The binding site on this DUF1488 domain-containing protein poses a mixed chemical problem. Aromatic side chains, which gain from being shielded from water, lie among charged and polar groups that are costly to bury without a partner. A binder has to accommodate both across a surface of helices and loops.

Target sequence: MEIIELEPSVSADGRAVIFQLSTRGRDLECAVTREALEQHFWLQRDAGEERVLKTFADGRKRITAVAERKMLARPGEKVLLTIADFAARG

Starting design, a 92-residue minibinder: SSEEEEIERIIEKAKEQVENVSYDPEGLQELFEILEESPGGVQEAFQELLNSLSDEEAEKKKKVALLIFKENGAEKAVEALYYMAKRYKKEQ

The two are predicted to dock like this:
């Protein structure tokens, strides 16, 4: 009947991808910035929405893992992933 | 020179076979993570190369990179991608 998971979409200002994180019985709306996709996911500068969404899809597994980690560290807060969230590896 | 020749041969072989590369976003992401952990700024240098290309050429370059990684392993892939990025900068 009704889909509880949202398809990823580019935000109205074009600066982020909005997506849903479903983990441990929770559904949270999350975002990842265009700049993070450019720096860490091979997004070309000035890419259009179609390419942005493809880049997100290509990196979804890693993006989801980082989002889950940040959600657990800051319960109840909206999750926004930035460049810094991916640079903390290692 | 013989080290550069080996890298050039690896790249050319991958270019010849790029049309046969299937869509593999997980493998591509794994390669990207390896580049981020590698010294010398290879991830940033390769990104600059990709930014200079059309959508079609950038996608082909990513497929070439992925094929090198799958056939030659991470160390050779890092070397080859760095070589491609350095050659691009010299050709500016």
């Amino acid at each position: 009947m009704e889909i509880i998971e949202l398809e990823p979409s580019v935000s109205a200002d074009g600066r982020a991808v909005i997506f849903q994180l479903s983990t441990r019985g929770r559904d949270l709306e999350c975002a990842v910035t265009r700049e993070a996709l450019e720096q860490h996911f091979w997004l070309q500068r000035d890419a259009g929405e179609e390419r942005v969404l493809k880049t997100f899809a290509d990196g979804r597994k890693r993006i989801t893992a980082v989002a889950e980690r940040k959600m657990l560290a800051r319960p109840g807060e909206k999750v926004l992933l930035t460049i810094a969230d991916f640079a903390a590896r290692g | 020179s013989s080290e550069e020749e080996e890298i050039e041969r690896i790249i050319e072989k991958a270019k010849e076979q790029v049309e046969n590369v299937s869509y593999d976003p997980e493998g591509l992401q794994e390669l990207f993570e390896i580049l981020e952990e590698s010294p010398g700024g290879v991830q940033e240098a390769f990104q600059e190369l990709l930014n200079s290309l059309s959508d079609e050429e950038a996608e082909k370059k990513k497929k070439v990179a992925l094929l090198i990684f799958k056939e030659n392993g991470a160390e050779k892939a890092v070397e080859a991608l760095y070589y491609m990025a350095k050659r691009y900068k010299k050709e500016q």

Everything said here about binding, structures and outcomes alike, is computed rather than measured. Each mutant is compared with the baseline, the best design so far, beginning with a starting design that cannot be confidently placed on the target. Residues belong to the binder unless marked as the target's.

## Mutant 1: Q29Y and N51K

Q29Y in helix 2 and N51K in helix 3 are together predicted to be harmful. One amide becomes an aromatic ring and the other a positive charge, but neither design docks reliably, so contacts cannot explain the result.

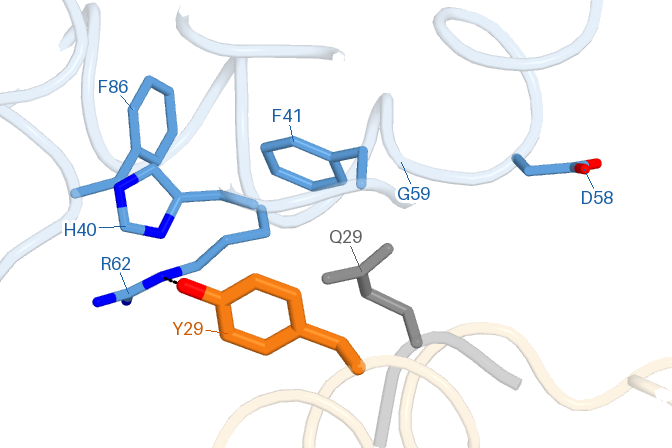
Q29Y, with the old side chain gray, the new one orange, and target residues including F41, D58 and R62 blue. In every panel, a dashed line is a polar contact in that particular model; the text follows the consensus of the predictions, so the two can differ.

## Mutant 2: L35F and D55E

The predicted effect of L35F with D55E is positive, and a confident complex emerges. In helix 2, F35 rests against target W42, while in helix 4, E55 forms a salt bridge with target R51. Either the aromatic surface or the longer reach of glutamate could account for the gain. Both enter the baseline.

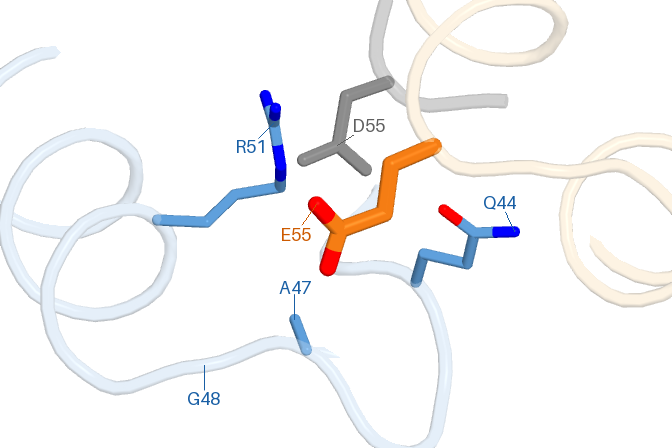
D55E beside target Q44, A47, G48 and R51.

## Mutant 3: Y23D and L50Q

Combining Y23D and L50Q has a negative predicted effect. In the baseline, loop residue Y23 hydrogen-bonds to target D58, and L50 in helix 3 lies against target W42 while its backbone bonds to target Q44. The mutant has no reliable placement. Aspartate may repel the target's acid, and glutamine is probably a poorer cover for tryptophan.

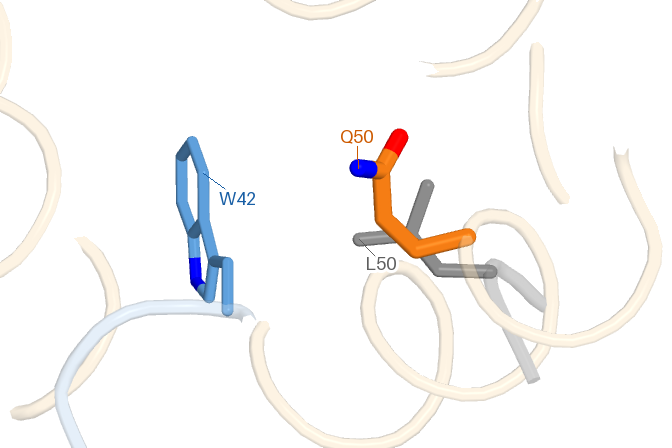
L50Q next to target W42.

## Mutant 4: F35W, E37I and A58L

F35W, E37I and A58L are jointly predicted to be helpful and are carried forward. W35 only grazes target W42, where F35 packs, and I37 trades a salt bridge with target R89 for a marginal touch on target A88. In helix 4, L58 meets target Q44, as alanine does.

Elsewhere, L81 gains contact with target W42, but Q43, Q47 and K62 lose hydrogen bonds, and K62 approaches the like-charged target R51. Added hydrophobic packing may compensate, though the contacts do not clearly explain the improvement.

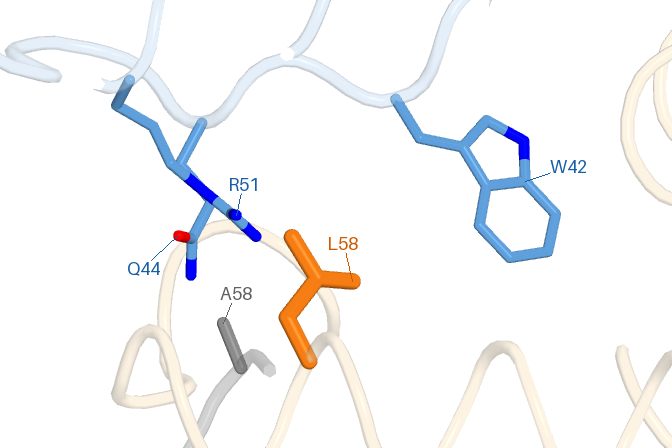
A58L with target W42, Q44 and R51.

## Mutant 5: F32K, N51L and L58A

For F32K, N51L and L58A, the predicted effect is strongly negative. Baseline F32 sits against target F41 and W42, N51 hydrogen-bonds to the backbone of target R45, and L58 contacts target Q44. Confident docking disappears, plausibly because a charge replaces the ring, leucine cannot make the amide's hydrogen bond, and alanine offers less surface.

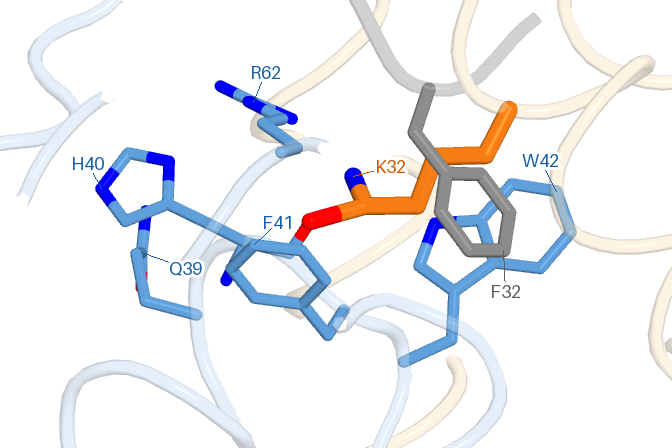
F32K near target H40, F41, W42 and R62.

## Mutant 6: F32Y and Q47R

F32Y paired with Q47R is predicted to be helpful. Y32 preserves the packing against target F41 and W42 and adds a hydrogen bond to the backbone of that phenylalanine. Where Q47 only brushes the target, R47 lies along target Q39 and bonds to its backbone. Either new bond may contribute, and both substitutions are kept.

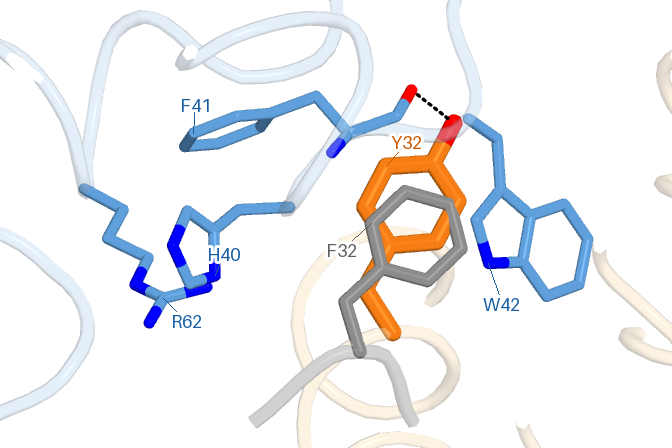
F32Y alongside target H40, F41, W42 and R62.

## Mutant 7: I37W, L53F and L58Q

Together, I37W, L53F and L58Q are predicted to be very harmful, leaving the binding geometry uncertain. Baseline I37 has no consistent target partner, while loop residue L53 bonds through its backbone to target Q44 and L58 packs against the same glutamine. A bulkier loop residue and a polar replacement for L58 may unsettle this arrangement.

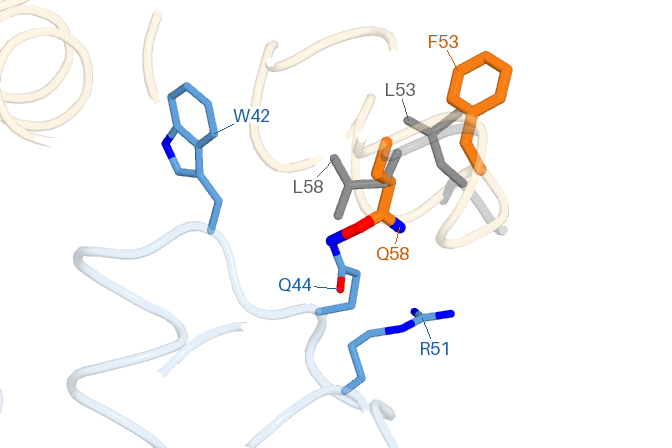
L58Q and L53F with target W42, Q44 and R51.

## Mutant 8: P25E and Y32F

The predicted effect of P25E and Y32F is negative. P25, in helix 2, fits against target D58, whereas E25 merely skims that area and brings an acid near an acid. F32 retains the aromatic packing but lacks the hydroxyl that bonds to the backbone of target F41. New packing between Y23 and target D58 apparently does not compensate.

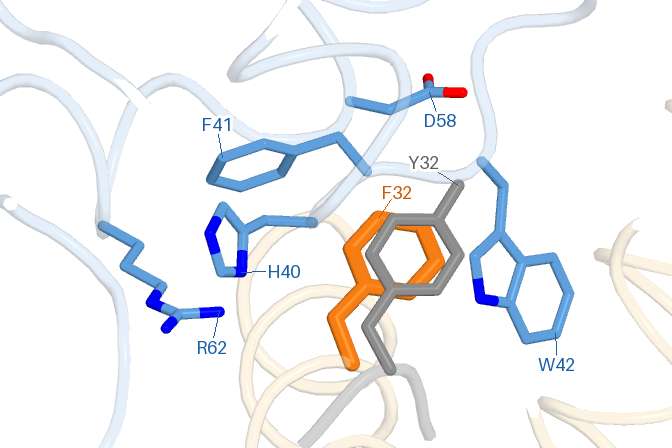
Y32F among target residues including F41, W42 and D58.

## Mutant 9: L28R, N51Y and E59V

L28R, N51Y and E59V have a large negative predicted effect. In the baseline, L28 contacts target D58, N51 holds the backbone of target R45, and E59 in helix 4 forms salt bridges with target R51 and K54. The mutant cannot be placed with confidence, perhaps because it gives up both the compact amide and the charge pairing.

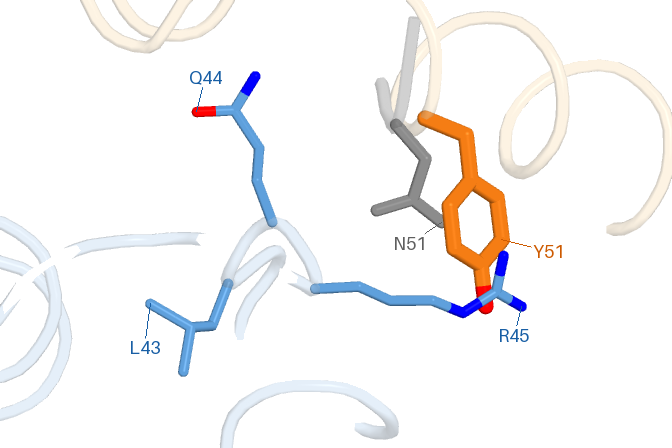
N51Y overlaid on the baseline pose, with target L43, Q44 and R45.

## Mutant 10: L31I and E59W

L31I with E59W is predicted to be severely harmful. I31 in helix 2 still touches target W42, as leucine does, but W59 loses the salt bridges to target R51 and K54 and finds no stable contact instead. The missing acid is the likelier cause, although branching near the backbone also makes isoleucine less suited to a helix.

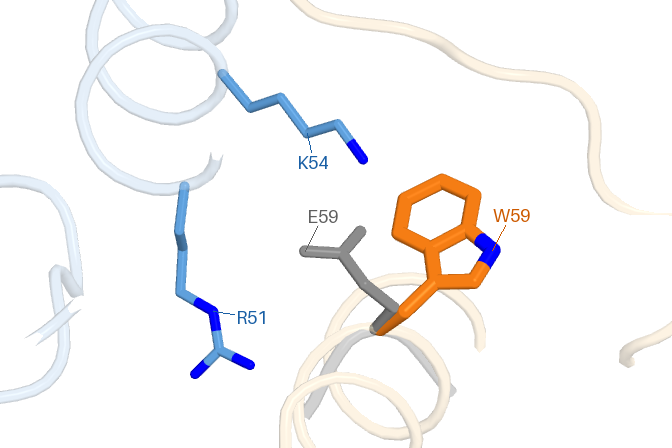
E59W with target R51 and K54.

## Mutant 11: Q29N, E33Q and E59D

With Q29N, E33Q and E59D, the predicted effect is positive, and all three join the baseline. N29 keeps contact with target F41, adds target R62, and hydrogen-bonds to the backbone of target D58. Q33 rests on target R62 as before. D59 retains the salt bridge to target R51, loses that to target K54, and no longer sits near the negative charge of target D58.

The new bond and reduced repulsion may outweigh the losses elsewhere: L28 leaves target D58, E36 loses its salt bridge with target R62, and R47 releases the backbone of target Q39.

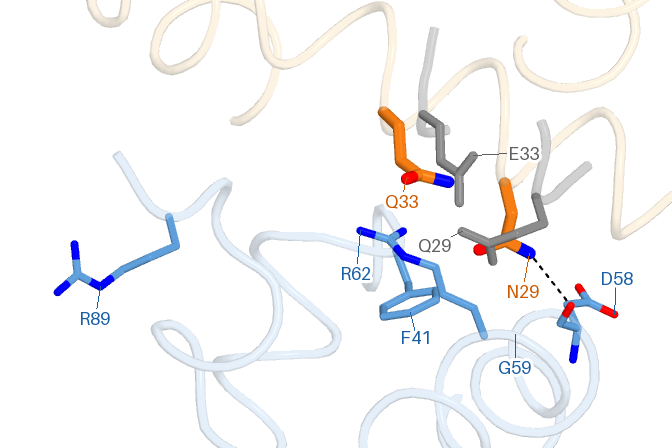
Q29N and E33Q near target F41, D58, G59 and R62.

## Mutant 12: Y32W and D59E

Y32W and D59E are predicted to be harmful in combination. W32 still covers target F41 and W42 and also reaches target D58, but N29 loses contact with target F41. E59 keeps the bridge to target R51 while again approaching target D58. The earlier contacts of L28, E36 and R47 return without rescuing the design. Crowding by the larger ring or renewed repulsion could be responsible.

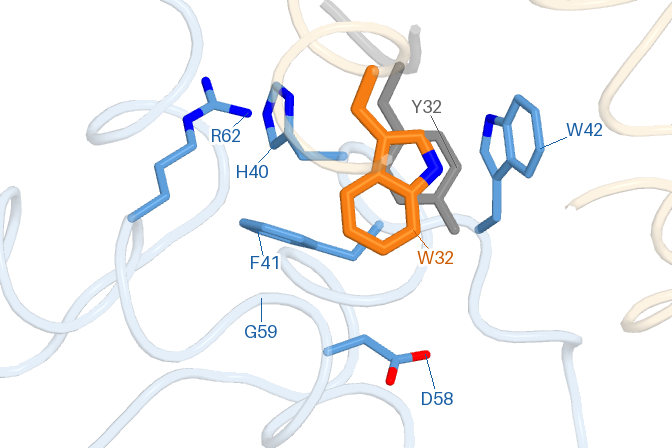
Y32W beside target F41, W42, D58 and R62.

## Mutant 13: L58Y and D59E

Pairing L58Y with D59E gives a negative predicted effect. Y58 extends leucine's contact with target Q44 to target W42 and R51, and bonds to the tryptophan's backbone. E59 remains paired with target R51, and E55 gains a salt bridge there too. These richer contacts do not explain the result. D59E is shared with the previous mutant but is not tested alone.

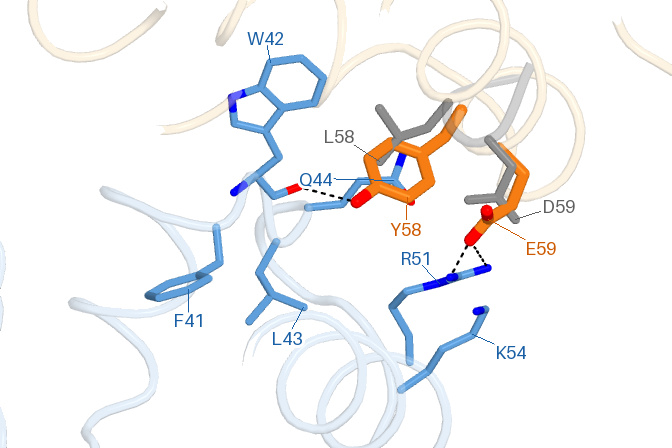
L58Y and D59E with target W42, Q44, R51 and K54.

## Mutant 14: Y23Q, Y32A and E36N

Y23Q, Y32A and E36N are predicted to be highly harmful, and no dependable complex remains. Baseline Y23 and E36 hydrogen-bond to target D58 and H40, respectively, while Y32 spans target F41 and W42. Alanine cannot replace that ring, and the shorter side chains at 23 and 36 may fail to reach their partners.

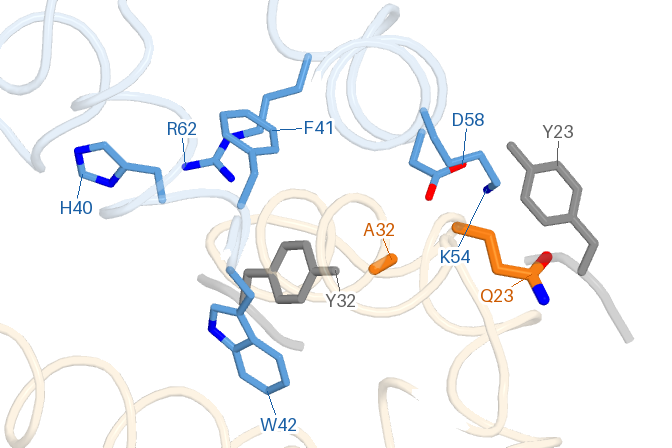
Y23Q and Y32A superimposed on the baseline pose, with target F41, W42 and D58.

## Mutant 15: F46W, N51E and L81K

The predicted effect of F46W, N51E and L81K is sharply negative. F46 in helix 3 and L81 in helix 5 both adjoin target W42 in the baseline, and N51 bonds to the backbone of target R45. Docking becomes uncertain. Extra bulk and charge may spoil the tryptophan's surroundings, and glutamate lacks asparagine's ability to donate a side-chain hydrogen bond.

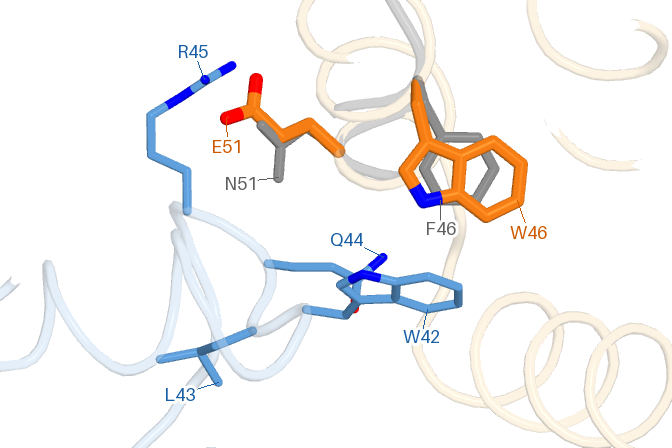
N51E and F46W laid over the baseline pose, with target W42, L43, Q44 and R45.

## Mutant 16: F46Y and L50D

F46Y plus L50D is predicted to be very harmful. Both original residues pack against target W42. Y46 has no persistent target contact, and D50 exchanges packing for a hydrogen bond to the tryptophan while keeping its backbone bond to target Q44. E26 also loses contact with target K61. A polar bond seems a poor replacement for hydrophobic cover here.

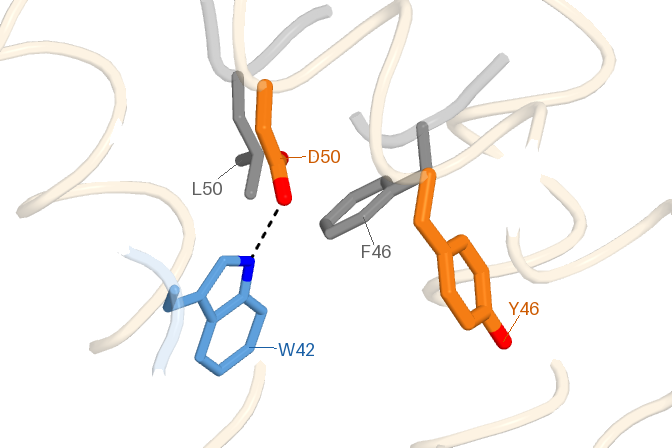
L50D and F46Y around target W42.

## Mutant 17: Y32K, N51L and E55D

Y32K, N51L and E55D together have a strongly negative predicted effect, with no trustworthy placement. They remove the ring against target F41 and W42, eliminate the amide bonded to target R45, and shorten the side chain lying on target R51. Mutant 5 also carries K32 and L51 and fares similarly, casting suspicion on that pair without separating them.

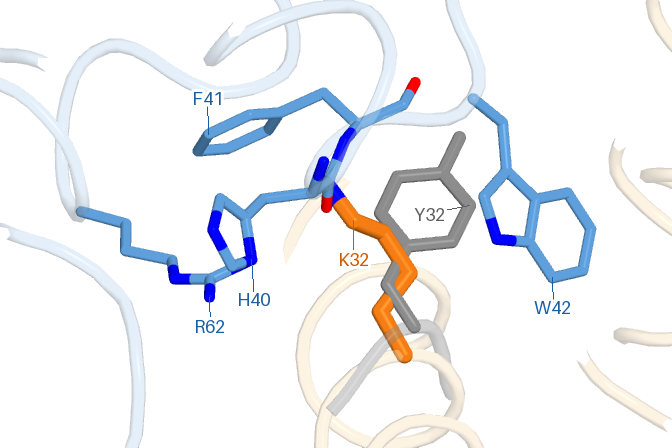
Y32K mapped onto the baseline pose, with target H40, F41, W42 and R62.

## What this target wants

The best design is mutant 11, whose modelled interface is confident and whose predicted binding is far better than the start's. It carries Q29N, F32Y, E33Q, L35W, E37I, Q47R, D55E, A58L and E59D.

Final sequence: SSEEEEIERIIEKAKEQVENVSYDPEGLNELYQIWEISPGGVQEAFRELLNSLSEEELDKKKKVALLIFKENGAEKAVEALYYMAKRYKKEQ

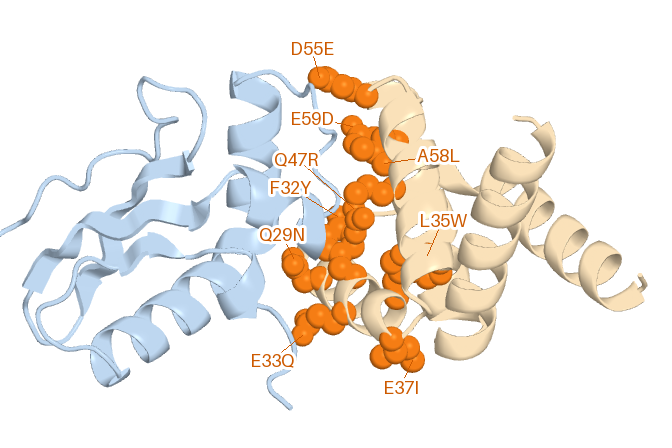
The final complex, with the target pale blue, the binder pale orange, and side chains that differ from the start as orange spheres.

The predictions favor a largely hydrophobic enclosure for target W42, built from L31, Y32, W35, F46, L50 and L81. Tyrosine is the best-supported choice at 32, where it also covers target F41. Along the target's loop, they favor a small amide at 51 for the backbone of target R45, and leucine at 58 against target Q44, which the backbones of L50 and L53 also hold.

Around this core, the favored design meets target R51 with the acids E55 and D59, target D58 with Y23, P25 and N29, target H40 with E36, and target Q39 with R47. Because every mutant combines substitutions, preferences at individual positions remain inferences.

The predictions argue against placing charges at 32, 50 or 81, removing the ring at 32, replacing N51, or giving up the acid at 59. They also give no reason to pursue extra contacts for their own sake, since the mutants with larger rings at 32 and 58 touch more of the target yet are predicted to bind less well.